Engineer: The target is a viral capsid protein, or possibly one domain of it. The site combines a helix with neighbouring loops and strands, and the binder is an 81-residue minibinder.

Target sequence: MIGMPRGLKETSGIVAISARAEESAPNTFTQESIDLNLDPLNNEVFVVVAVDLNPSFPDAEPSTDTASQACLSVTSRTTMGFIEDNNVLASASTAIRAKGYSDSGVGFTQQSLETPPSNLEYIGIIATNDMFLSIEGLNNVAVKAVGCRVWGYRAKADAAIYAALVQSEVLSA

Starting binder: SLIERVLEFFDQNLGSRAEELKRLFLREAEEYERRGFRFDPIKEMSLVDLYRFFVIFIRHLRHNGYRNAYELFKAFMKSLQ

Here is the predicted structure of the unmutated complex.
């Protein structure tokens, strides 16, 4: 069992939340909200302990780089997020690098850690009720999609922790 | 009052959906008040109550189809200055 951060009291066991997002059109940033139904009057938060992101594979196009990019974020975005963005919990991509080749090139996959580093007990904490799952392809003919599974638990935060978490989410948006 | 400020903001920013969102917000606000939350002026709120209000505001808009709810909240807060 992954341990709890200080100032939180777990109110559920570990649960898994599954979601899918699909582009509205090829190569078009598309975002779906995941409603956590948190209770702000009880300072309820969701503690994310693991994330699995599986973007669909990009098209194979000779001489053209293609990609399928996905992220899970704590706040709504208008453009694709990457792990260096403050509100991004997880990111994943799969790409085919073919520019400069006469064939379909070489495939690559990148993703953030599925679980926290060894000295951390969680990936992130969500206070404002939603997570956001996003998908965006690059140079594809077909629309792309992402499957996501999040493991976490609900917890009650003390007042100082709750305020800090919501403030951080507001500033990162 | 803070509620009146929210309703005015909806009138100014939500176009034809403003009347729907105001009615739904008033109903939700009554339930939060019944549970003990007070919609005091922002300057009088504790830090925790300010963030509870933030969550209430954001959730209301997200549940009603506004993907830009954070942007709207920031605009609302700026309008109070």
């Amino acid at each position: 069992m992954i341990g709890m951060p200080r100032g939180l009291k777990e109110t559920s066991g570990i649960v898994a939340i599954s979601a899918r997002a699909e582009e509205s059109a090829p190569n078009t940033f598309t975002q779906e909200s995941i409603d956590l139904n948190l209770d702000p009057l009880n300072n309820e938060v969701f503690v994310v302990v693991a994330v699995d992101l599986n973007p669909s594979f990009p098209d194979a196009e000779p001489s053209t780089d293609t990609a399928s990019q996905a992220c899970l974020s704590v706040t709504s975005r208008t453009t694709m997020g990457f792990i260096e963005d403050n509100n991004v919990l997880a990111s994943a991509s799969t790409a085919i690098r073919a520019k400069g080749y006469s064939d379909s090139g070489v495939g690559f996959t990148q993703q953030s850690l599925e679980t926290p580093p060894s000295n951390l007990e969680y990936i992130g904490i969500i206070a404002t009720n939603d997570m956001f799952l996003s998908i965006e392809g690059l140079n594809n003919v077909a629309v792309k999609a992402v499957g996501c599974r999040v493991w976490g638990y609900r917890a009650k935060a003390d007042a100082a922790i709750y305020a800090a978490l919501v403030q951080s989410e507001v500033l990162s948006a | 009052s803070l509620i009146e400020r929210v309703l005015e903001f909806f009138d100014q920013n939500l176009g034809s959906r403003a009347e729907e969102l105001k009615r739904l917000f008033l109903r939700e606000a009554e339930e939060y008040e019944r549970r003990g939350f007070r919609f005091d002026p922002i300057k009088e709120m504790s830090l925790v109550d300010l963030y509870r209000f933030f969550v209430i505001f954001i959730r209301h808009l997200r549940h009603n189809g506004y993907r830009n709810a954070y942007e709207l909240f920031k605009a609302f807060m700026k309008s109070l200055q």

Analyst: Every structure and binding effect we discuss is computed, not measured. Each step mutates the incumbent, the best design so far, and is compared with it.

Engineer: Binder Val48, in helix 3, rests against target Ala159. Would V48F disrupt binding?

Analyst: Yes, predicted binding is severely disrupted, so valine stays. The variant has no reliable placement on the target, and a ring is probably too bulky this close to the target helix.

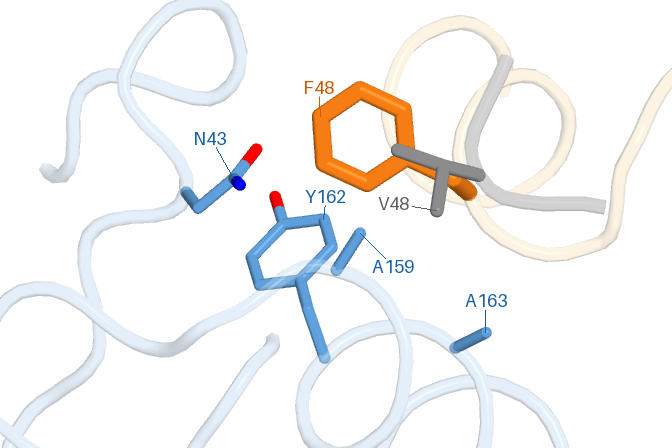
V48F near target Ala159, Tyr162 and Ala163, with the old side chain gray, the new one orange and target residues blue. These views use one predicted model apiece and draw its polar contacts as dashes; the description keeps to bonds found in a majority of the models.

Engineer: Phe37, in a binder loop, touches target Leu41. Does F37A show enhanced affinity over the incumbent?

Analyst: No, predicted affinity is greatly diminished, and we keep phenylalanine. No convincing bound arrangement emerges. Alanine likely leaves that greasy leucine poorly covered.

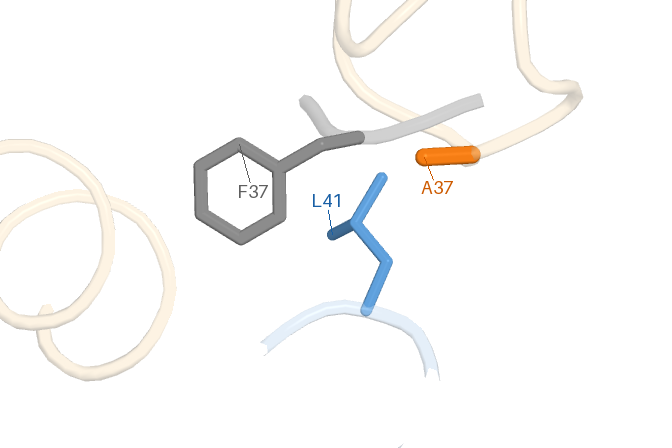
F37A beside target Leu41, with the variant overlaid on the earlier design's pose.

Engineer: Binder loop residue Arg67 only grazes target Gln31, Ser76 and Arg77. Is binding lower or higher after R67K?

Analyst: Neither; it is predicted to be essentially the same, so the incumbent stands. Lysine finds no lasting partner. Elsewhere, binder Val55 loses target Thr128, and binder Arg59 loses its hydrogen bond to target Asn37. The side chain at 67 seems to contribute little.

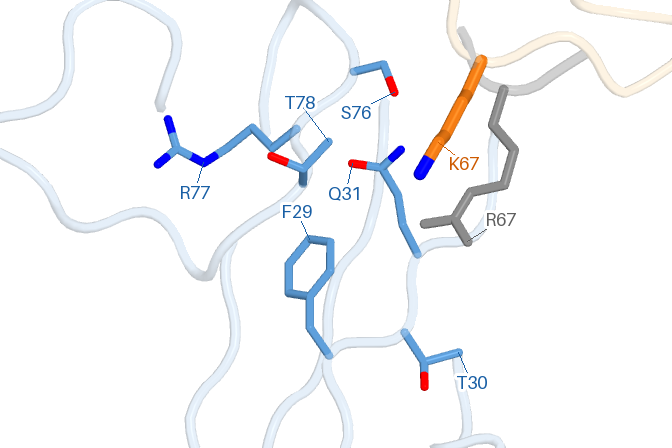
R67K with target Gln31, Ser76 and Arg77.

Engineer: Arg62, in binder helix 3, lies against target Asp130 and Phe132 and forms a salt bridge with the aspartate. Would R62N disrupt binding?

Analyst: No, it enhances predicted binding and joins the incumbent. Asn62 keeps only the Phe132 contact. The salt bridge may not have repaid the cost of immobilising a long side chain and stripping water from its charge, though the contacts alone don't explain the gain.

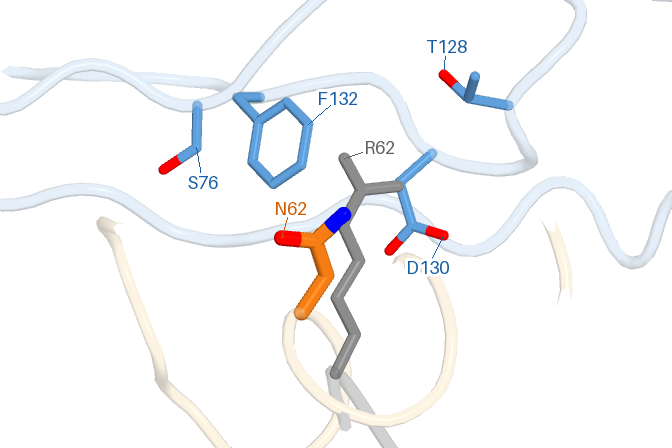
R62N with target Asp130 and Phe132.

Engineer: Val55, on the same binder helix, nestles among target Pro40, Thr128 and Val166. Does G at this position, V55G, enhance affinity?

Analyst: No, computed affinity falls sharply, and valine stays. The binding mode becomes uncertain. Glycine presumably empties a largely nonpolar pocket and may also loosen the helix.

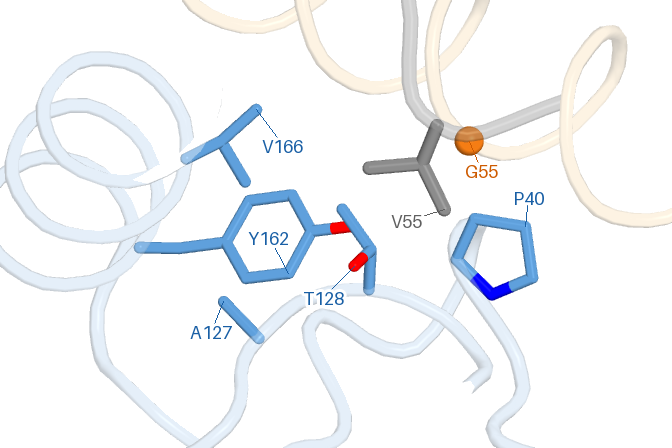
V55G among target Pro40, Thr128 and Val166.

Engineer: A turn along, binder Arg59 hydrogen-bonds to target Asn37 and the Leu38 backbone, and touches Asn129. Is binding lower or higher after R59L?

Analyst: Much lower in the prediction, so arginine remains. There is no dependable pose to inspect, but leucine cannot hydrogen-bond through its side chain, which probably suits this polar patch badly.

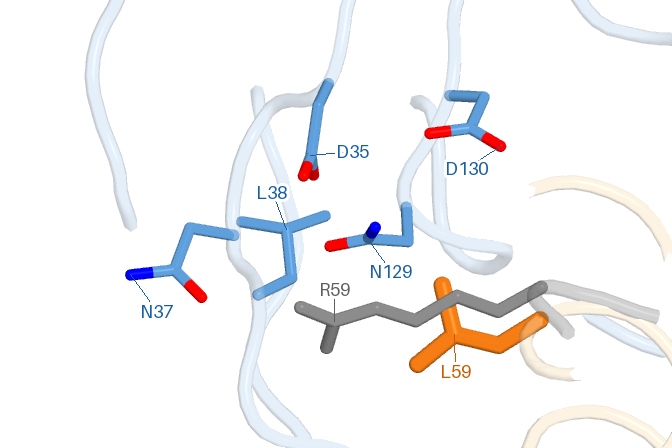
R59L with target Asn37, Leu38 and Asn129.

Engineer: Arg35, in binder helix 2, makes a salt bridge with target Asp39 and leans on Leu41. Would R35Y disrupt binding?

Analyst: Yes, modelled binding is badly disrupted, and the mutation is dropped. The complex is no longer well defined. Tyrosine might still cover the leucine, but it cannot replace the charge pairing, which is the likely loss.

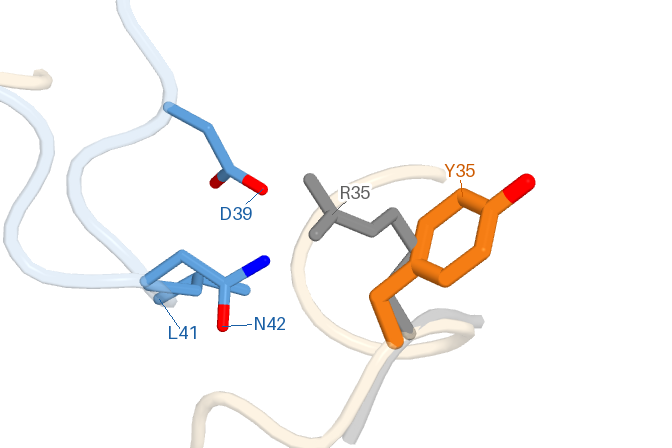
R35Y beside target Asp39, Leu41 and Asn42.

Engineer: Back to binder Val55, between target Pro40, Thr128 and Val166. Does the V55W variant have enhanced affinity?

Analyst: No, its expected affinity is far weaker, and the incumbent holds. The binder finds no trustworthy position, probably because tryptophan overfills the space valine occupies.

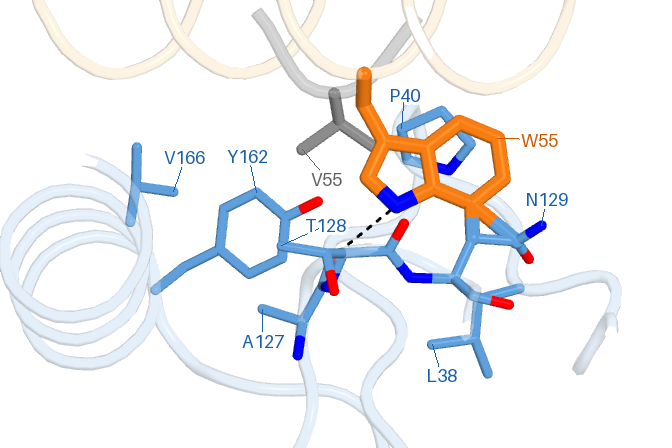
V55W with target Pro40, Thr128, Tyr162 and Val166.

Engineer: And at binder Val48, against target Ala159, is binding lower or higher after V48R?

Analyst: Far lower, as predicted here, so valine is retained. Again the docking is unresolved. Taken with the phenylalanine result, this suggests a close, nonpolar contact with little room for a large side chain.

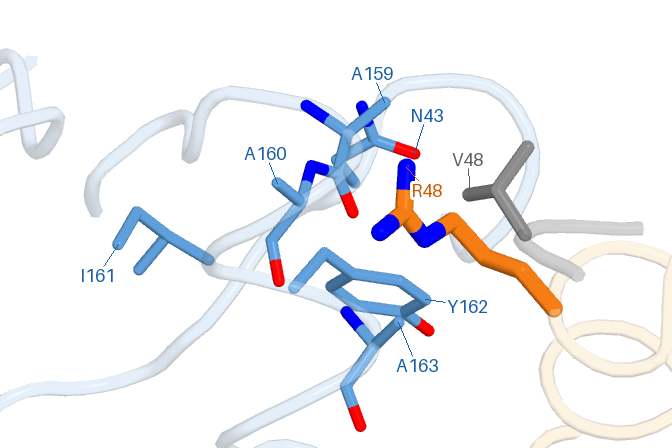
V48R near target Ala159 and Tyr162, with the variant overlaid on the earlier design's pose.

Engineer: Phe54, in binder helix 3, covers target Thr128, Val166 and Val170. Would F54R disrupt binding?

Analyst: Yes, predicted binding weakens, and the mutation is not kept. Arg54 hydrogen-bonds to the target's Thr128 backbone and forms a salt bridge with Asp130. But the binder shifts: its Leu47 and Tyr51 leave target Ala163, and its Val48 trades target Ala159 for Tyr162. The new polar bonds apparently don't make up for the disturbed hydrophobic packing.

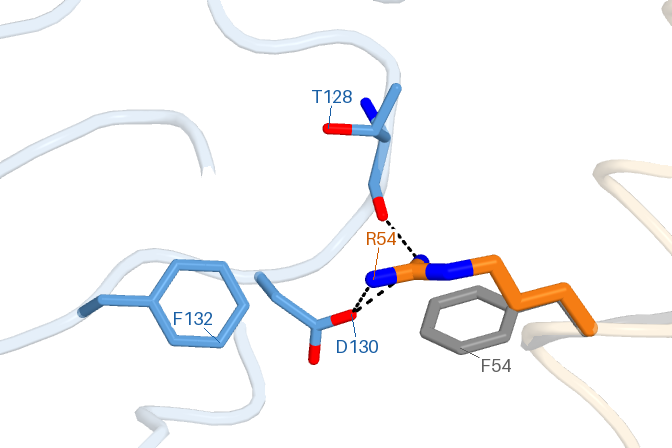
F54R with target Thr128, Asp130 and Phe132, the old binder overlaid on the new pose.

Engineer: Returning to binder Arg59 and its hydrogen bonds with target Asn37 and Leu38, does R59H enhance affinity over the incumbent?

Analyst: No, computed affinity is comparable, and arginine stays. His59 touches target Asp35 and Asn129 and hydrogen-bonds to Asp130, while binder Leu47 loses target Ala163. Unlike leucine, histidine offers a replacement hydrogen bond, which may be why it is tolerated.

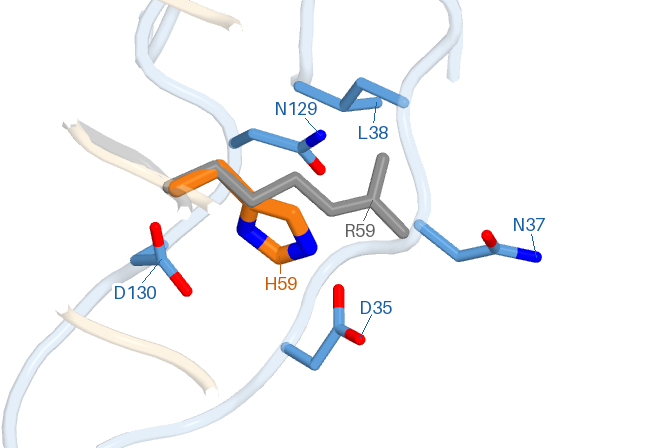
R59H with target Asp35, Asn37, Asn129 and Asp130.

Engineer: What about V55F, where the binder's valine meets target Pro40, Thr128 and Val166? Is binding lower or higher?

Analyst: Lower, according to the prediction, leaving the incumbent unchanged. Phe55 reaches target Leu38, Pro40, Ala127, Thr128 and Asn129, but loses Val166. Touching more residues need not mean fitting better. With glycine and tryptophan also losing, the pocket appears to suit something of valine's size.

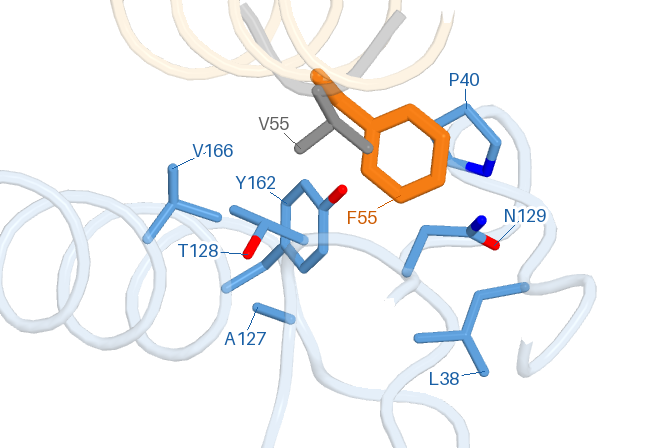
V55F among target Leu38, Pro40, Ala127, Thr128 and Asn129.

Engineer: This step pairs Y32F with Y51R. In the incumbent, Tyr32 of helix 2 contacts target Pro40 and Leu41, and Tyr51 of helix 3 lies along target Ala163, Val166 and Gln167. Would the pair disrupt binding?

Analyst: Yes, modelled binding suffers greatly, and neither is carried forward. Phe32 keeps the same partners, while Arg51 moves to target Tyr162 and Leu165. Binder Val55 loses target Thr128 and Val166, and the backbone of binder Arg67 loses a hydrogen bond to target Ser76. A charge beside the nonpolar helix face is a plausible cause, but the step doesn't separate the two mutations.

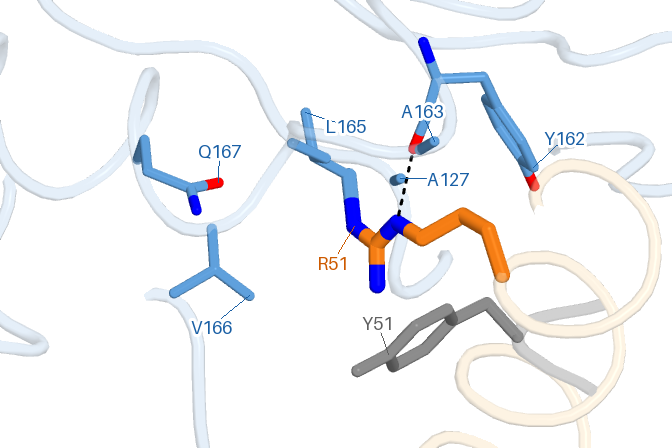
Y51R with target Tyr162, Ala163, Leu165 and Val166.

Engineer: Now binder Tyr32 alone, over target Pro40 and Leu41. Does Y32N show enhanced affinity?

Analyst: No, predicted affinity is diminished, so tyrosine stays. Asn32 holds Leu41 but not Pro40. Binder Leu47, Arg67 and Tyr70 also lose their respective contacts with target Ala163, Ser76 and Thr75. The ring's broad surface probably helps seat the whole binder.

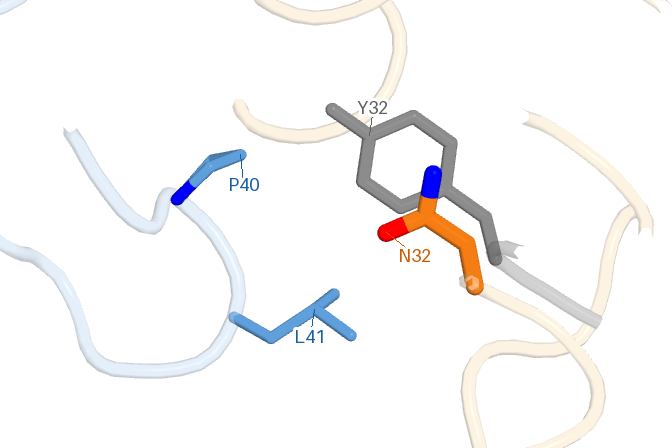
Y32N beside target Pro40 and Leu41.

Engineer: Binder Tyr51 still touches target Ala163, Val166 and Gln167. Is binding lower or higher after Y51S?

Analyst: Higher in the prediction, and this variant becomes the incumbent. Ser51 sits against target Tyr162 and Val166. A small side chain may let the two helices settle together more comfortably, which would also fit the poor showing of the pair containing the long arginine.

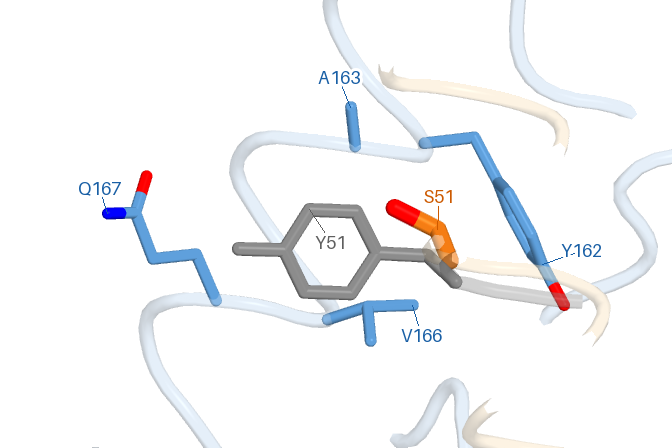
Y51S with target Tyr162, Ala163, Val166 and Gln167.

Engineer: Take F54I with F73I. Binder Phe54 contacts target Thr128, Val166 and Val170, while Phe73, in binder helix 4, has no consistent target partner. Would these mutations disrupt binding?

Analyst: No, they enhance computed binding, and both are kept. Ile54 touches just target Val166, and Ile73 brushes Val170. Binder Tyr70 gives up that Val170, while binder Lys74 now rests on it and hydrogen-bonds to its backbone. Smaller hydrophobic side chains may let helix 4 repack, but neither mutation can be credited alone.

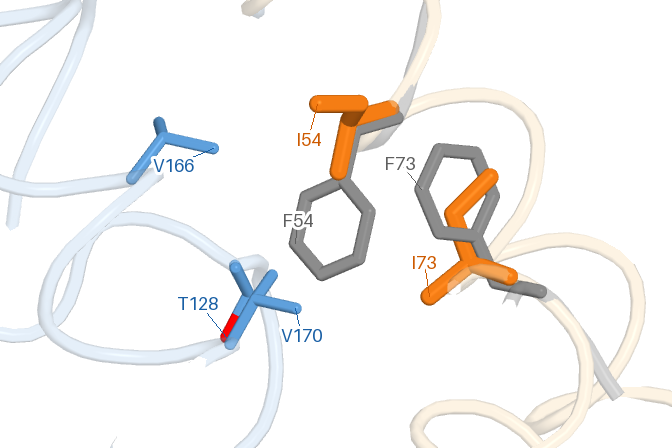
F54I and F73I with target Thr128, Val166 and Val170.

Engineer: Which design is best overall?

Analyst: The one carrying Y51S, F54I, R62N and F73I. It is predicted to bind far better than the start, with a confidently modelled interface.

Its sequence is: SLIERVLEFFDQNLGSRAEELKRLFLREAEEYERRGFRFDPIKEMSLVDLSRFIVIFIRHLNHNGYRNAYELIKAFMKSLQ

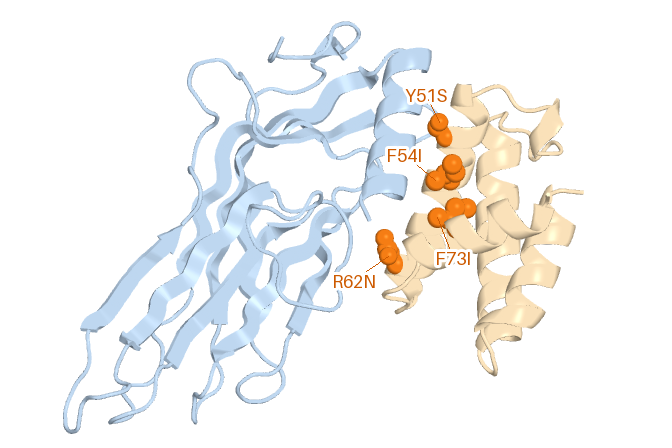
The final complex, with the target pale blue, the binder pale orange and side chains that differ from the start as orange spheres.

Engineer: So what does this target want from a binder?

Analyst: The predictions favor covering the target's Pro40 and Leu41 loop with the binder's aromatic Tyr32 and Phe37, while binder Arg35 pairs with target Asp39. Binder Arg52 hydrogen-bonds to that loop's backbone and to its Asn43, though no step tests it.

Along the target helix, they favor compact binder side chains: valine at 48 and 55, serine at 51, and a hydrophobic residue at 54, where isoleucine does well together with Ile73. Binder Tyr70 and Lys74, also untested, extend the interface around target Thr128 and Val170.

At the polar patch around target Asn37, Asn129 and Asp130, they favor a hydrogen-bonding residue at binder position 59, either arginine or histidine. Binder His63 adds hydrogen bonds there, and asparagine is preferred to arginine at 62.

They disfavor bulky residues at binder positions 48 and 55, glycine at 55, arginine at 54, leucine at 59, losing the charge at 35, and trading the rings at 32 or 37 for small side chains. Here an extra contact or salt bridge is expected to help only if the surrounding fit survives.